Designing a nanobody against a phage-related protein

The target is a phage-related protein from Mycobacteriaceae, with this sequence: MKQIAWAGRALEDLKGFPREIVQRAGYQLFLLQTGELPKGAKPMPRIGSGCLELVVNGNGTWFRLLVAPNVDADTIWVLHCFQKKTNQTAAGDIQLAQQRLRQIP

The starting nanobody, numbered sequentially along its chain, is: EVQLVESGGGLVQPGGSLTLSCAASGSTLSIFILAWYRQAPGKKRELVAEINPDGSTKYMDSVKGRFTISRDNAKNSVYLQMNSLRAEDTAVYYCAAYVLLDDGRISAHWGQGTLVTVSS

Predicted structure:
Amino acid sequence: MKQIAWAGRALEDLKGFPREIVQRAGYQLFLLQTGELPKGAKPMPRIGSGCLELVVNGNGTWFRLLVAPNVDADTIWVLHCFQKKTNQTAAGDIQLAQQRLRQIP
Amino acid sequence: EVQLVESGGGLVQPGGSLTLSCAASGSTLSIFILAWYRQAPGKKRELVAEINPDGSTKYMDSVKGRFTISRDNAKNSVYLQMNSLRAEDTAVYYCAAYVLLDDGRISAHWGQGTLVTVSS
């Protein structure tokens, strides 16, 4: 079963979300560890081959996790966790995820 | 180490009812998200129901209104009440417990499964 690793401030950012969102995000990552694709997961090739966007909802608020599940055989990397503020912020979030992906040792 | 043991599976007729139980040892379940999964022959394991520490629940569409997940933290157990059973509910049912820890690790545990057969 792959391990979970956190790039940059991704874990700290996630922990700033409501507790229910944090735990639902953990469930999405657990599904990836078992080899299952979470419902609503979206391919994000602009970040990197095999990268995904995971969607987490709590009380009508939507959160996203950008993940790289295939950097190596043993690790799922969480690159960036954020709340969707507008339909226009996707480029900045993609760029941060790209930067963090390049910084993985 | 957390160990999960399922019980309550068996043979039941269509329209019948069955209660699955899952008891934990080695740690309390109070902080865990608890779930029932099932796997039919030749199919992928699928989430059936889950219950959060706060008691909120989520069900797969095909079992809504028929199945009820509940937890009893005092008995360190989770239950699945299955009513109006159908042939397509035939599967091995698995209890699972997971939580995202403060250090970012996922603690996840599975039971060995209990077989439910729904047939005439």

All structures and binding effects described here are predicted by computation, and none has been measured.

What happens when the nanobody takes S30G in CDR1 and D102S in CDR3? S30 has no steady contact with the target, while D102 makes a backbone hydrogen bond to target K15. The design ranks worse, so the start remains the parent sequence, the best so far and the basis for further substitutions. No reliable complex is predicted, and since serine could keep a backbone bond, the contacts do not explain the loss.

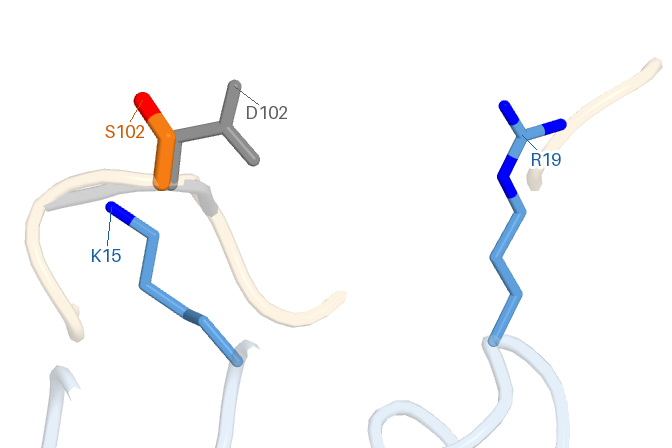
D102S is shown near target K15 and R19, with the old side chain gray, the new one orange and target residues blue. Throughout, dashed lines are the polar contacts of just the one model drawn; the discussion ignores those that don't recur across predictions.

How do N52T, V99I and L100I fare? Binder N52 grazes target R24 and V99 grazes target Q23, while L100 rests on target V22 and G26 and forms a backbone hydrogen bond to Q23. The calculation disfavors this design and leaves its placement uncertain. All three new side chains branch next to the backbone, which might alter how the loops fit.

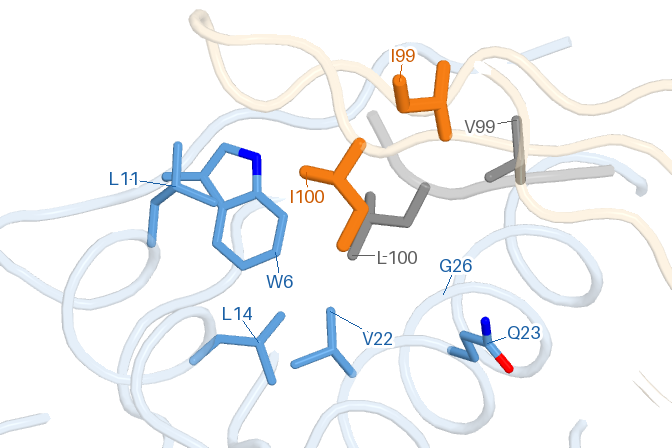
L100I and V99I are shown with target W6, L11, L14, V22, Q23 and G26.

What if I33L and I106L accompany D102S? Binder I33 lies against target Q23, I106 covers target G26, L29 and F30, and D102 has its backbone bond to target K15. The result is a predicted loss, with no dependable binding geometry. Leucine is about as hydrophobic as isoleucine, so shape may matter, though no single substitution can be blamed.

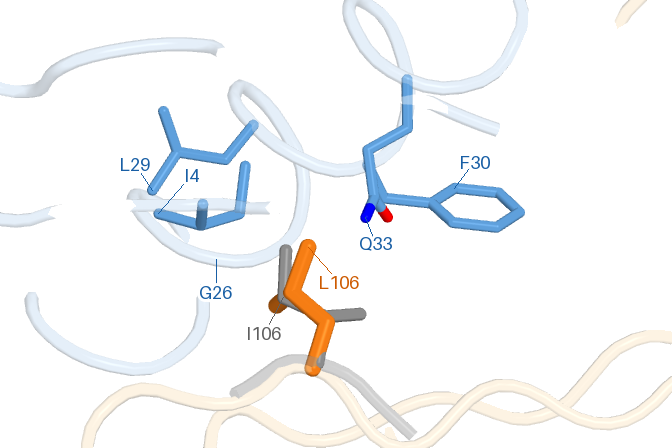
I106L is shown among target I4, G26, L29, F30 and Q33.

What do Y98R and D103Y do in CDR3? Binder Y98 packs against target Y27 and F30, and D103 only brushes target L11. This design is expected to be a weaker binder, and it cannot be placed with confidence. A charged arginine may be a poor match for the two target rings, or tyrosine may be too bulky at binder position 103.

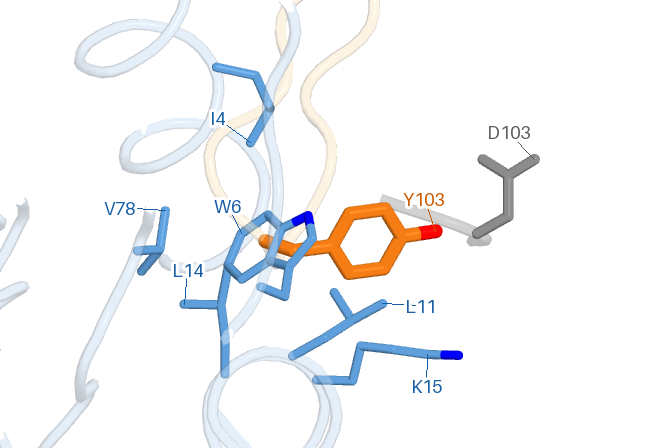
D103Y is overlaid on the parent's pose, near target W6, L11, L14 and K15.

How does the combination of S30G, N52L and Y98L compare? Binder S30 lacks a steady partner, N52 just reaches target R24, and Y98 sits against target Y27 and F30. The design ranks better and becomes the parent sequence, carrying all three substitutions forward. G30 still makes no steady contact, L98 keeps both aromatic partners, and L52 now packs against target R24. Leucine may suit the nonpolar stem of that arginine, although its contribution is not isolated.

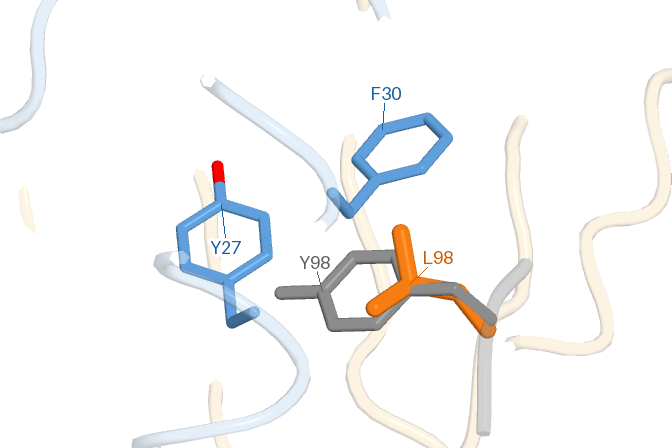
Y98L is shown beside target Y27 and F30.

What follows from pairing I33T with D102S? In the new parent sequence, I33 contacts target Q23 and Y27, and D102 retains its backbone bond to target K15. The design ranks about the same and is not kept. T33 holds on to target Y27, and S102 preserves the backbone bond, which evidently needs no aspartate. Binder I31 and F32 gain contacts while L52, S56 and A108 lose some, so the changes may cancel.

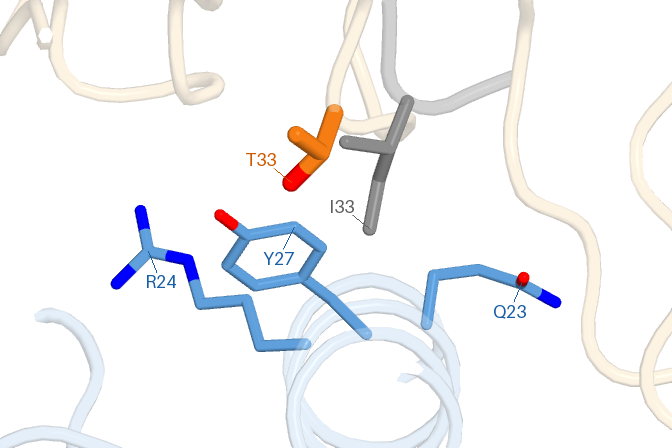
I33T is shown with target Q23, R24 and Y27.

How does CDR3 respond to D103T and G104L? D103 lightly touches target L11, and G104 makes a backbone hydrogen bond to target W6. The predicted loss is large, and no trustworthy complex emerges. Glycine permits close approaches and backbone angles that other residues resist, so leucine may prevent the loop from meeting the target strand at W6.

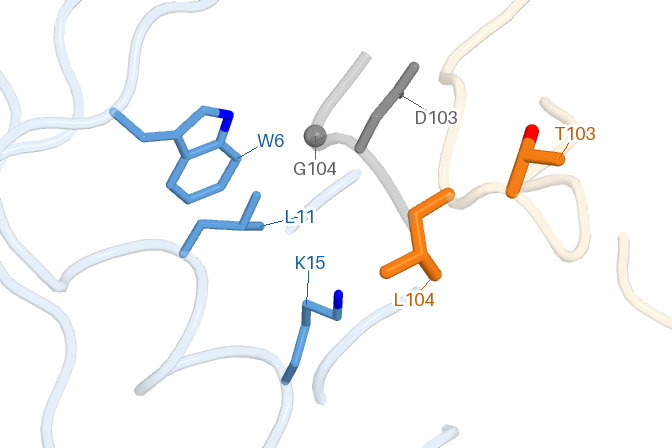
G104L and D103T are overlaid on the parent's pose, with target W6, L11 and K15.

What about I31L together with L52N, which restores the original asparagine? Binder I31 skims target Q23, while L52 leans on target R24. This is a poorer predicted binder, with an unresolved position on the target. That fits a useful role for leucine at binder position 52, though I31L could also be responsible.

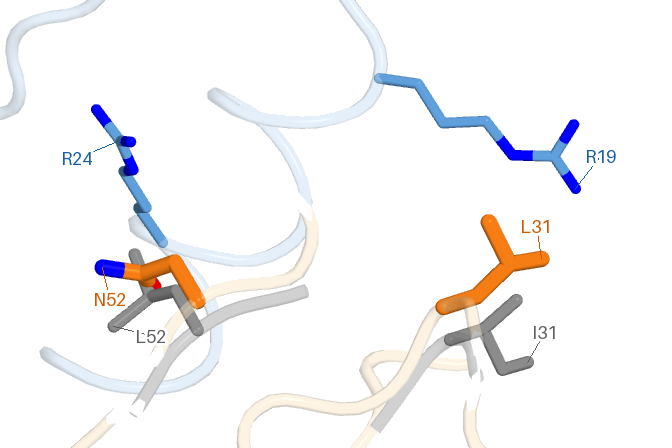
L52N and I31L are shown with target R19 and R24.

Where do L98N, L100M and D102P lead? Binder L98 contacts target Y27 and F30, L100 touches target G26 and has a backbone bond to Q23, and D102 bonds to target K15. The design is disfavored by the calculation, which finds no convincing arrangement. Asparagine offers the target rings less nonpolar surface, and proline restricts the backbone and removes its amide hydrogen, so several causes are plausible.

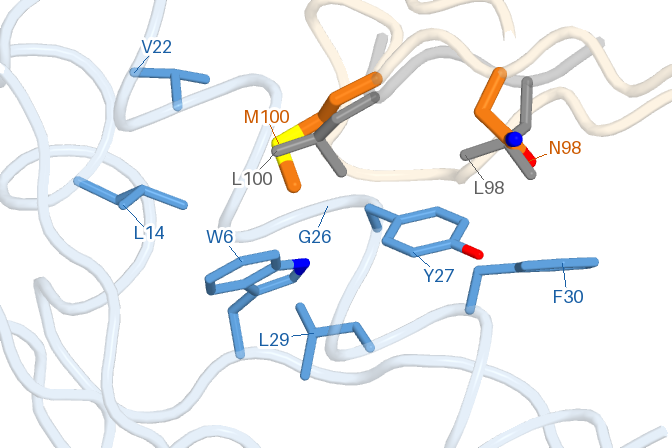
L100M and L98N are shown with target W6, L14, V22, G26, Y27, L29 and F30.

What is the effect of L52K with V99A? Binder L52 packs against target R24, and V99 has only a glancing contact with target Q23. The design ranks far worse, and its contacts cannot be reliably assigned. Lysine would bring a positive charge close to the arginine, making repulsion a reasonable guess, while alanine may give CDR3 less internal support.

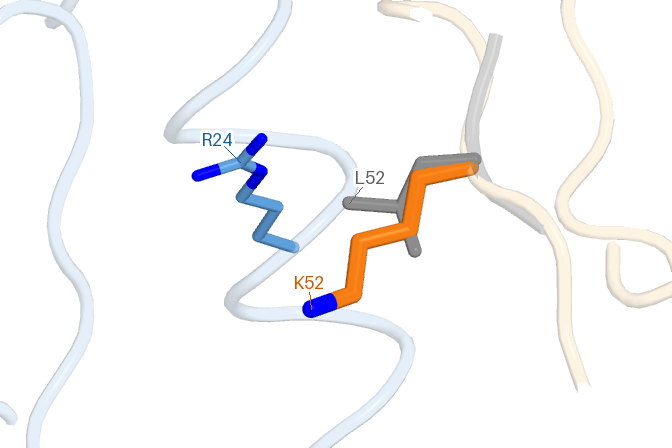
L52K is overlaid on the parent's pose beside target R24.

How do the neighboring substitutions V99N and L100S turn out? Binder V99 grazes target Q23, and L100 combines a backbone bond to that glutamine with packing at target G26. A much weaker binder is expected, with no well-defined complex. Replacing two hydrophobic side chains with polar ones probably removes packing within the loop or against the target.

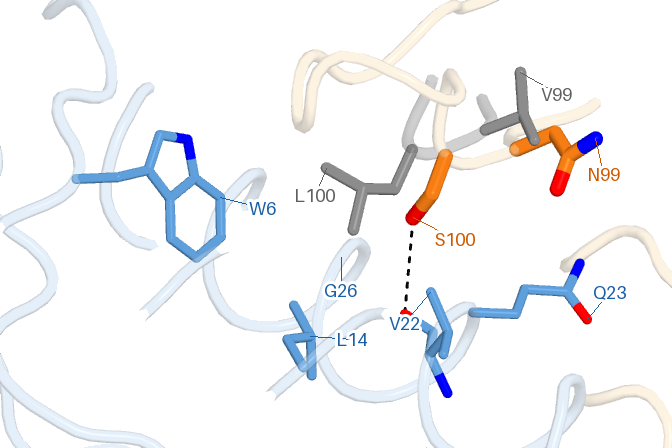
L100S and V99N are shown with target W6, L14, V22, Q23 and G26.

What comes of I31V, D103L and G104Y? Binder I31 and D103 make marginal contact with target Q23 and L11, respectively, while G104 supplies the backbone bond to target W6. The calculation strongly disfavors the design and cannot settle its placement. As with G104L, a bulky residue replaces glycine, suggesting that this part of the loop has little room.

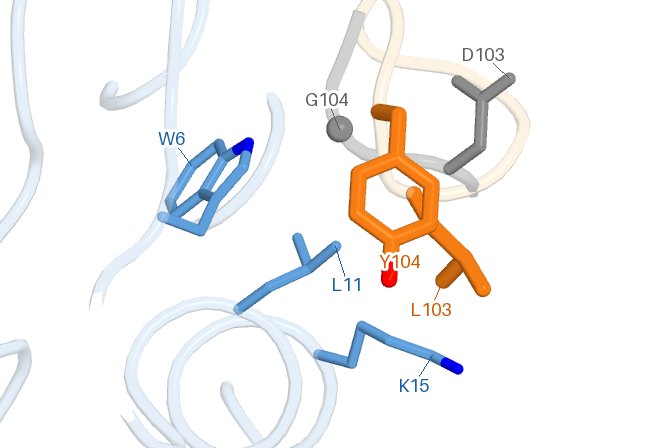
D103L and G104Y are shown near target W6, L11 and K15.

How does the design with I31Q and D54E compare? Binder I31 brushes target Q23, and D54 is just within reach of target R24. There is no clear predicted gain or loss, so the parent sequence stays. Q31 grazes target R19, and the longer E54 forms a salt bridge with target R24. The cost of displacing water and ordering flexible side chains may offset that attraction.

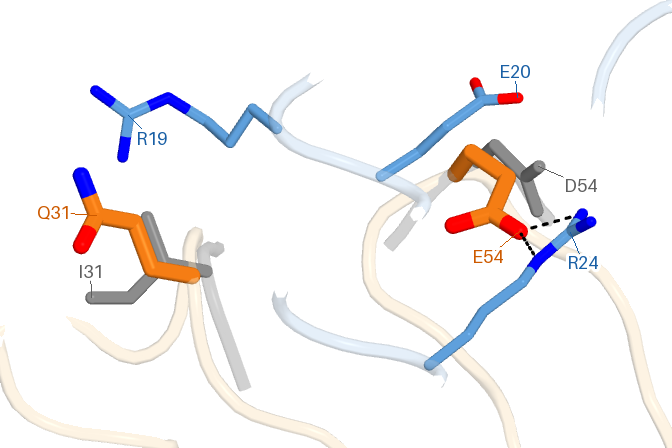
D54E and I31Q are shown with target R19, E20 and R24.

What happens when E50M is combined with G104L? Binder E50 both packs against and hydrogen bonds to target Y27, and G104 has its backbone bond to target W6. This is a far poorer predicted binder, again without a reliable pose. Methionine cannot reproduce glutamate's hydrogen bonding, but three large losses now share the removal of G104, which points toward the glycine.

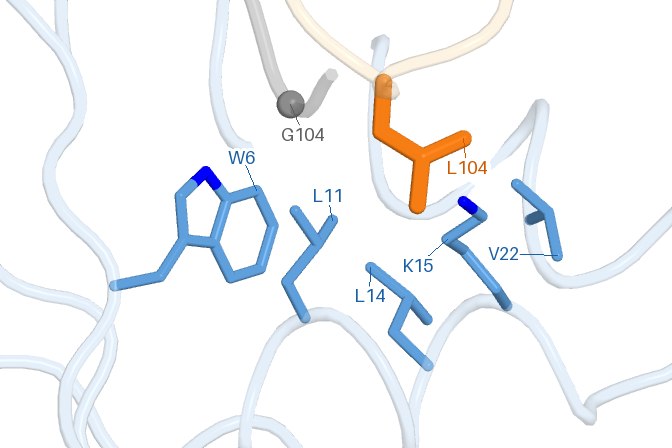
G104L is shown with target W6, L11, L14, K15 and V22.

What do T28V and L98Y do together? Binder T28 has no steady target contact, and L98, originally a tyrosine, lies against target Y27 and F30. The predicted gain is large, and this design becomes the parent sequence. V28 makes no steady contact either, and Y98 packs against target F30 as the pose shifts. Binder L29 now meets target K15, and binder F32 gains target G26 and Y27. Binder L52 and S56 give up target R24, and L100 loses its backbone bond to target Q23. The benefit may come from seating CDR1 more closely, but neither substitution can take sole credit.

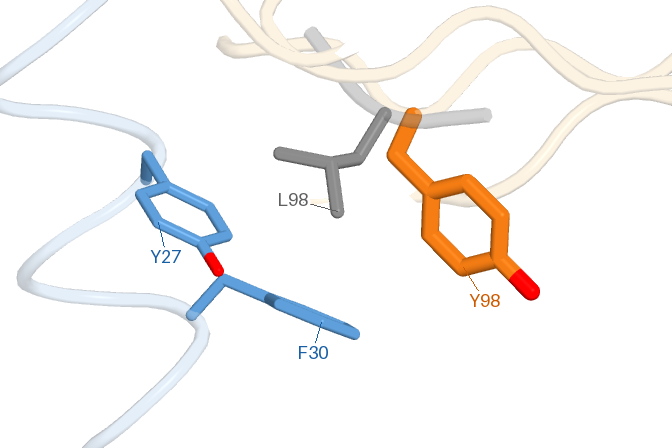
L98Y is shown beside target Y27 and F30.

How do P53L and L100F fare in this pose? Binder P53 rests against target Q23, while L100 only skims target W6, L14, V22 and G26. The design ranks worse and is set aside. L53 keeps its partner, and F100 packs against the residues that leucine skimmed. However, binder L52 loses target Y27, and I106 loses target I4 and Q33 while gaining G26. Closer packing in one spot may disturb the fit elsewhere, or losing proline may loosen CDR2.

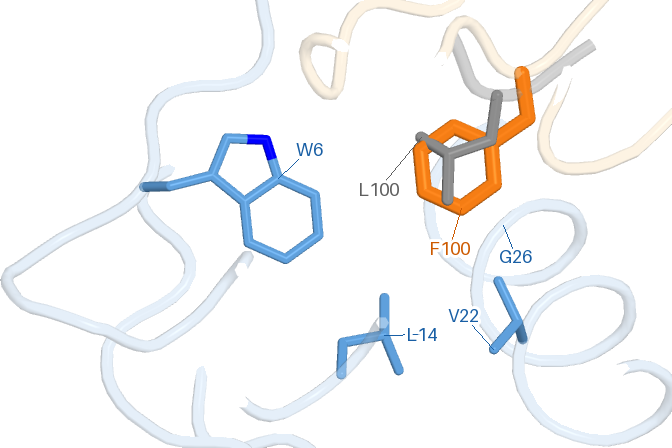
L100F is shown among target W6, L14, V22 and G26.

The best design overall carries T28V, S30G and N52L, with Y98 restored, and is a far better predicted binder than the start: EVQLVESGGGLVQPGGSLTLSCAASGSVLGIFILAWYRQAPGKKRELVAEILPDGSTKYMDSVKGRFTISRDNAKNSVYLQMNSLRAEDTAVYYCAAYVLLDDGRISAHWGQGTLVTVSS

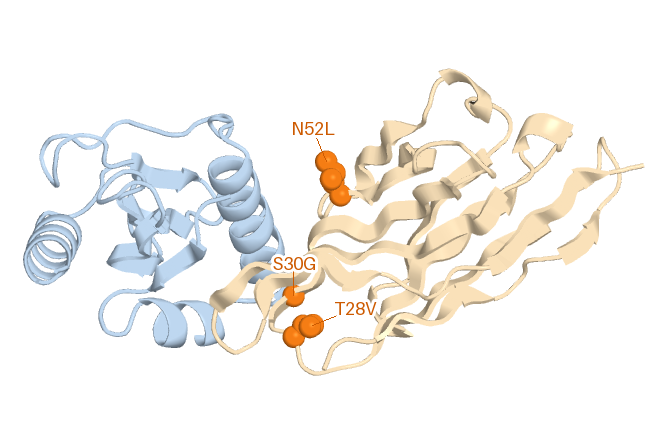
The final complex is shown with the target pale blue, the binder pale orange and side chains that differ from the start as orange spheres.

The predictions favor a largely hydrophobic binder surface over the target's helical residues Q23, G26, Y27 and F30. In the confidently modelled final interface, the binder's aromatic F32 spans that patch, I33 meets target Y27 and F30, L52 meets target Y27, and P53 meets target Q23. Binder Y98 rests on target F30, and I106 reaches target I4, L29, F30 and Q33. Alongside, binder L29 packs against target K15, while D102 and G104 make backbone hydrogen bonds to target K15 and W6, respectively.

Because substitutions came in groups, individual preferences remain inferences. On the binder, the predictions favor glycine at 104, leucine at 52 and 100, isoleucine at 106, and tyrosine at 98, at least alongside V28. They disfavor designs with a bulky residue at 104, a positive charge at 52 or 98, or small polar residues across 99 and 100, and they do not necessarily reward an added salt bridge or a larger side chain.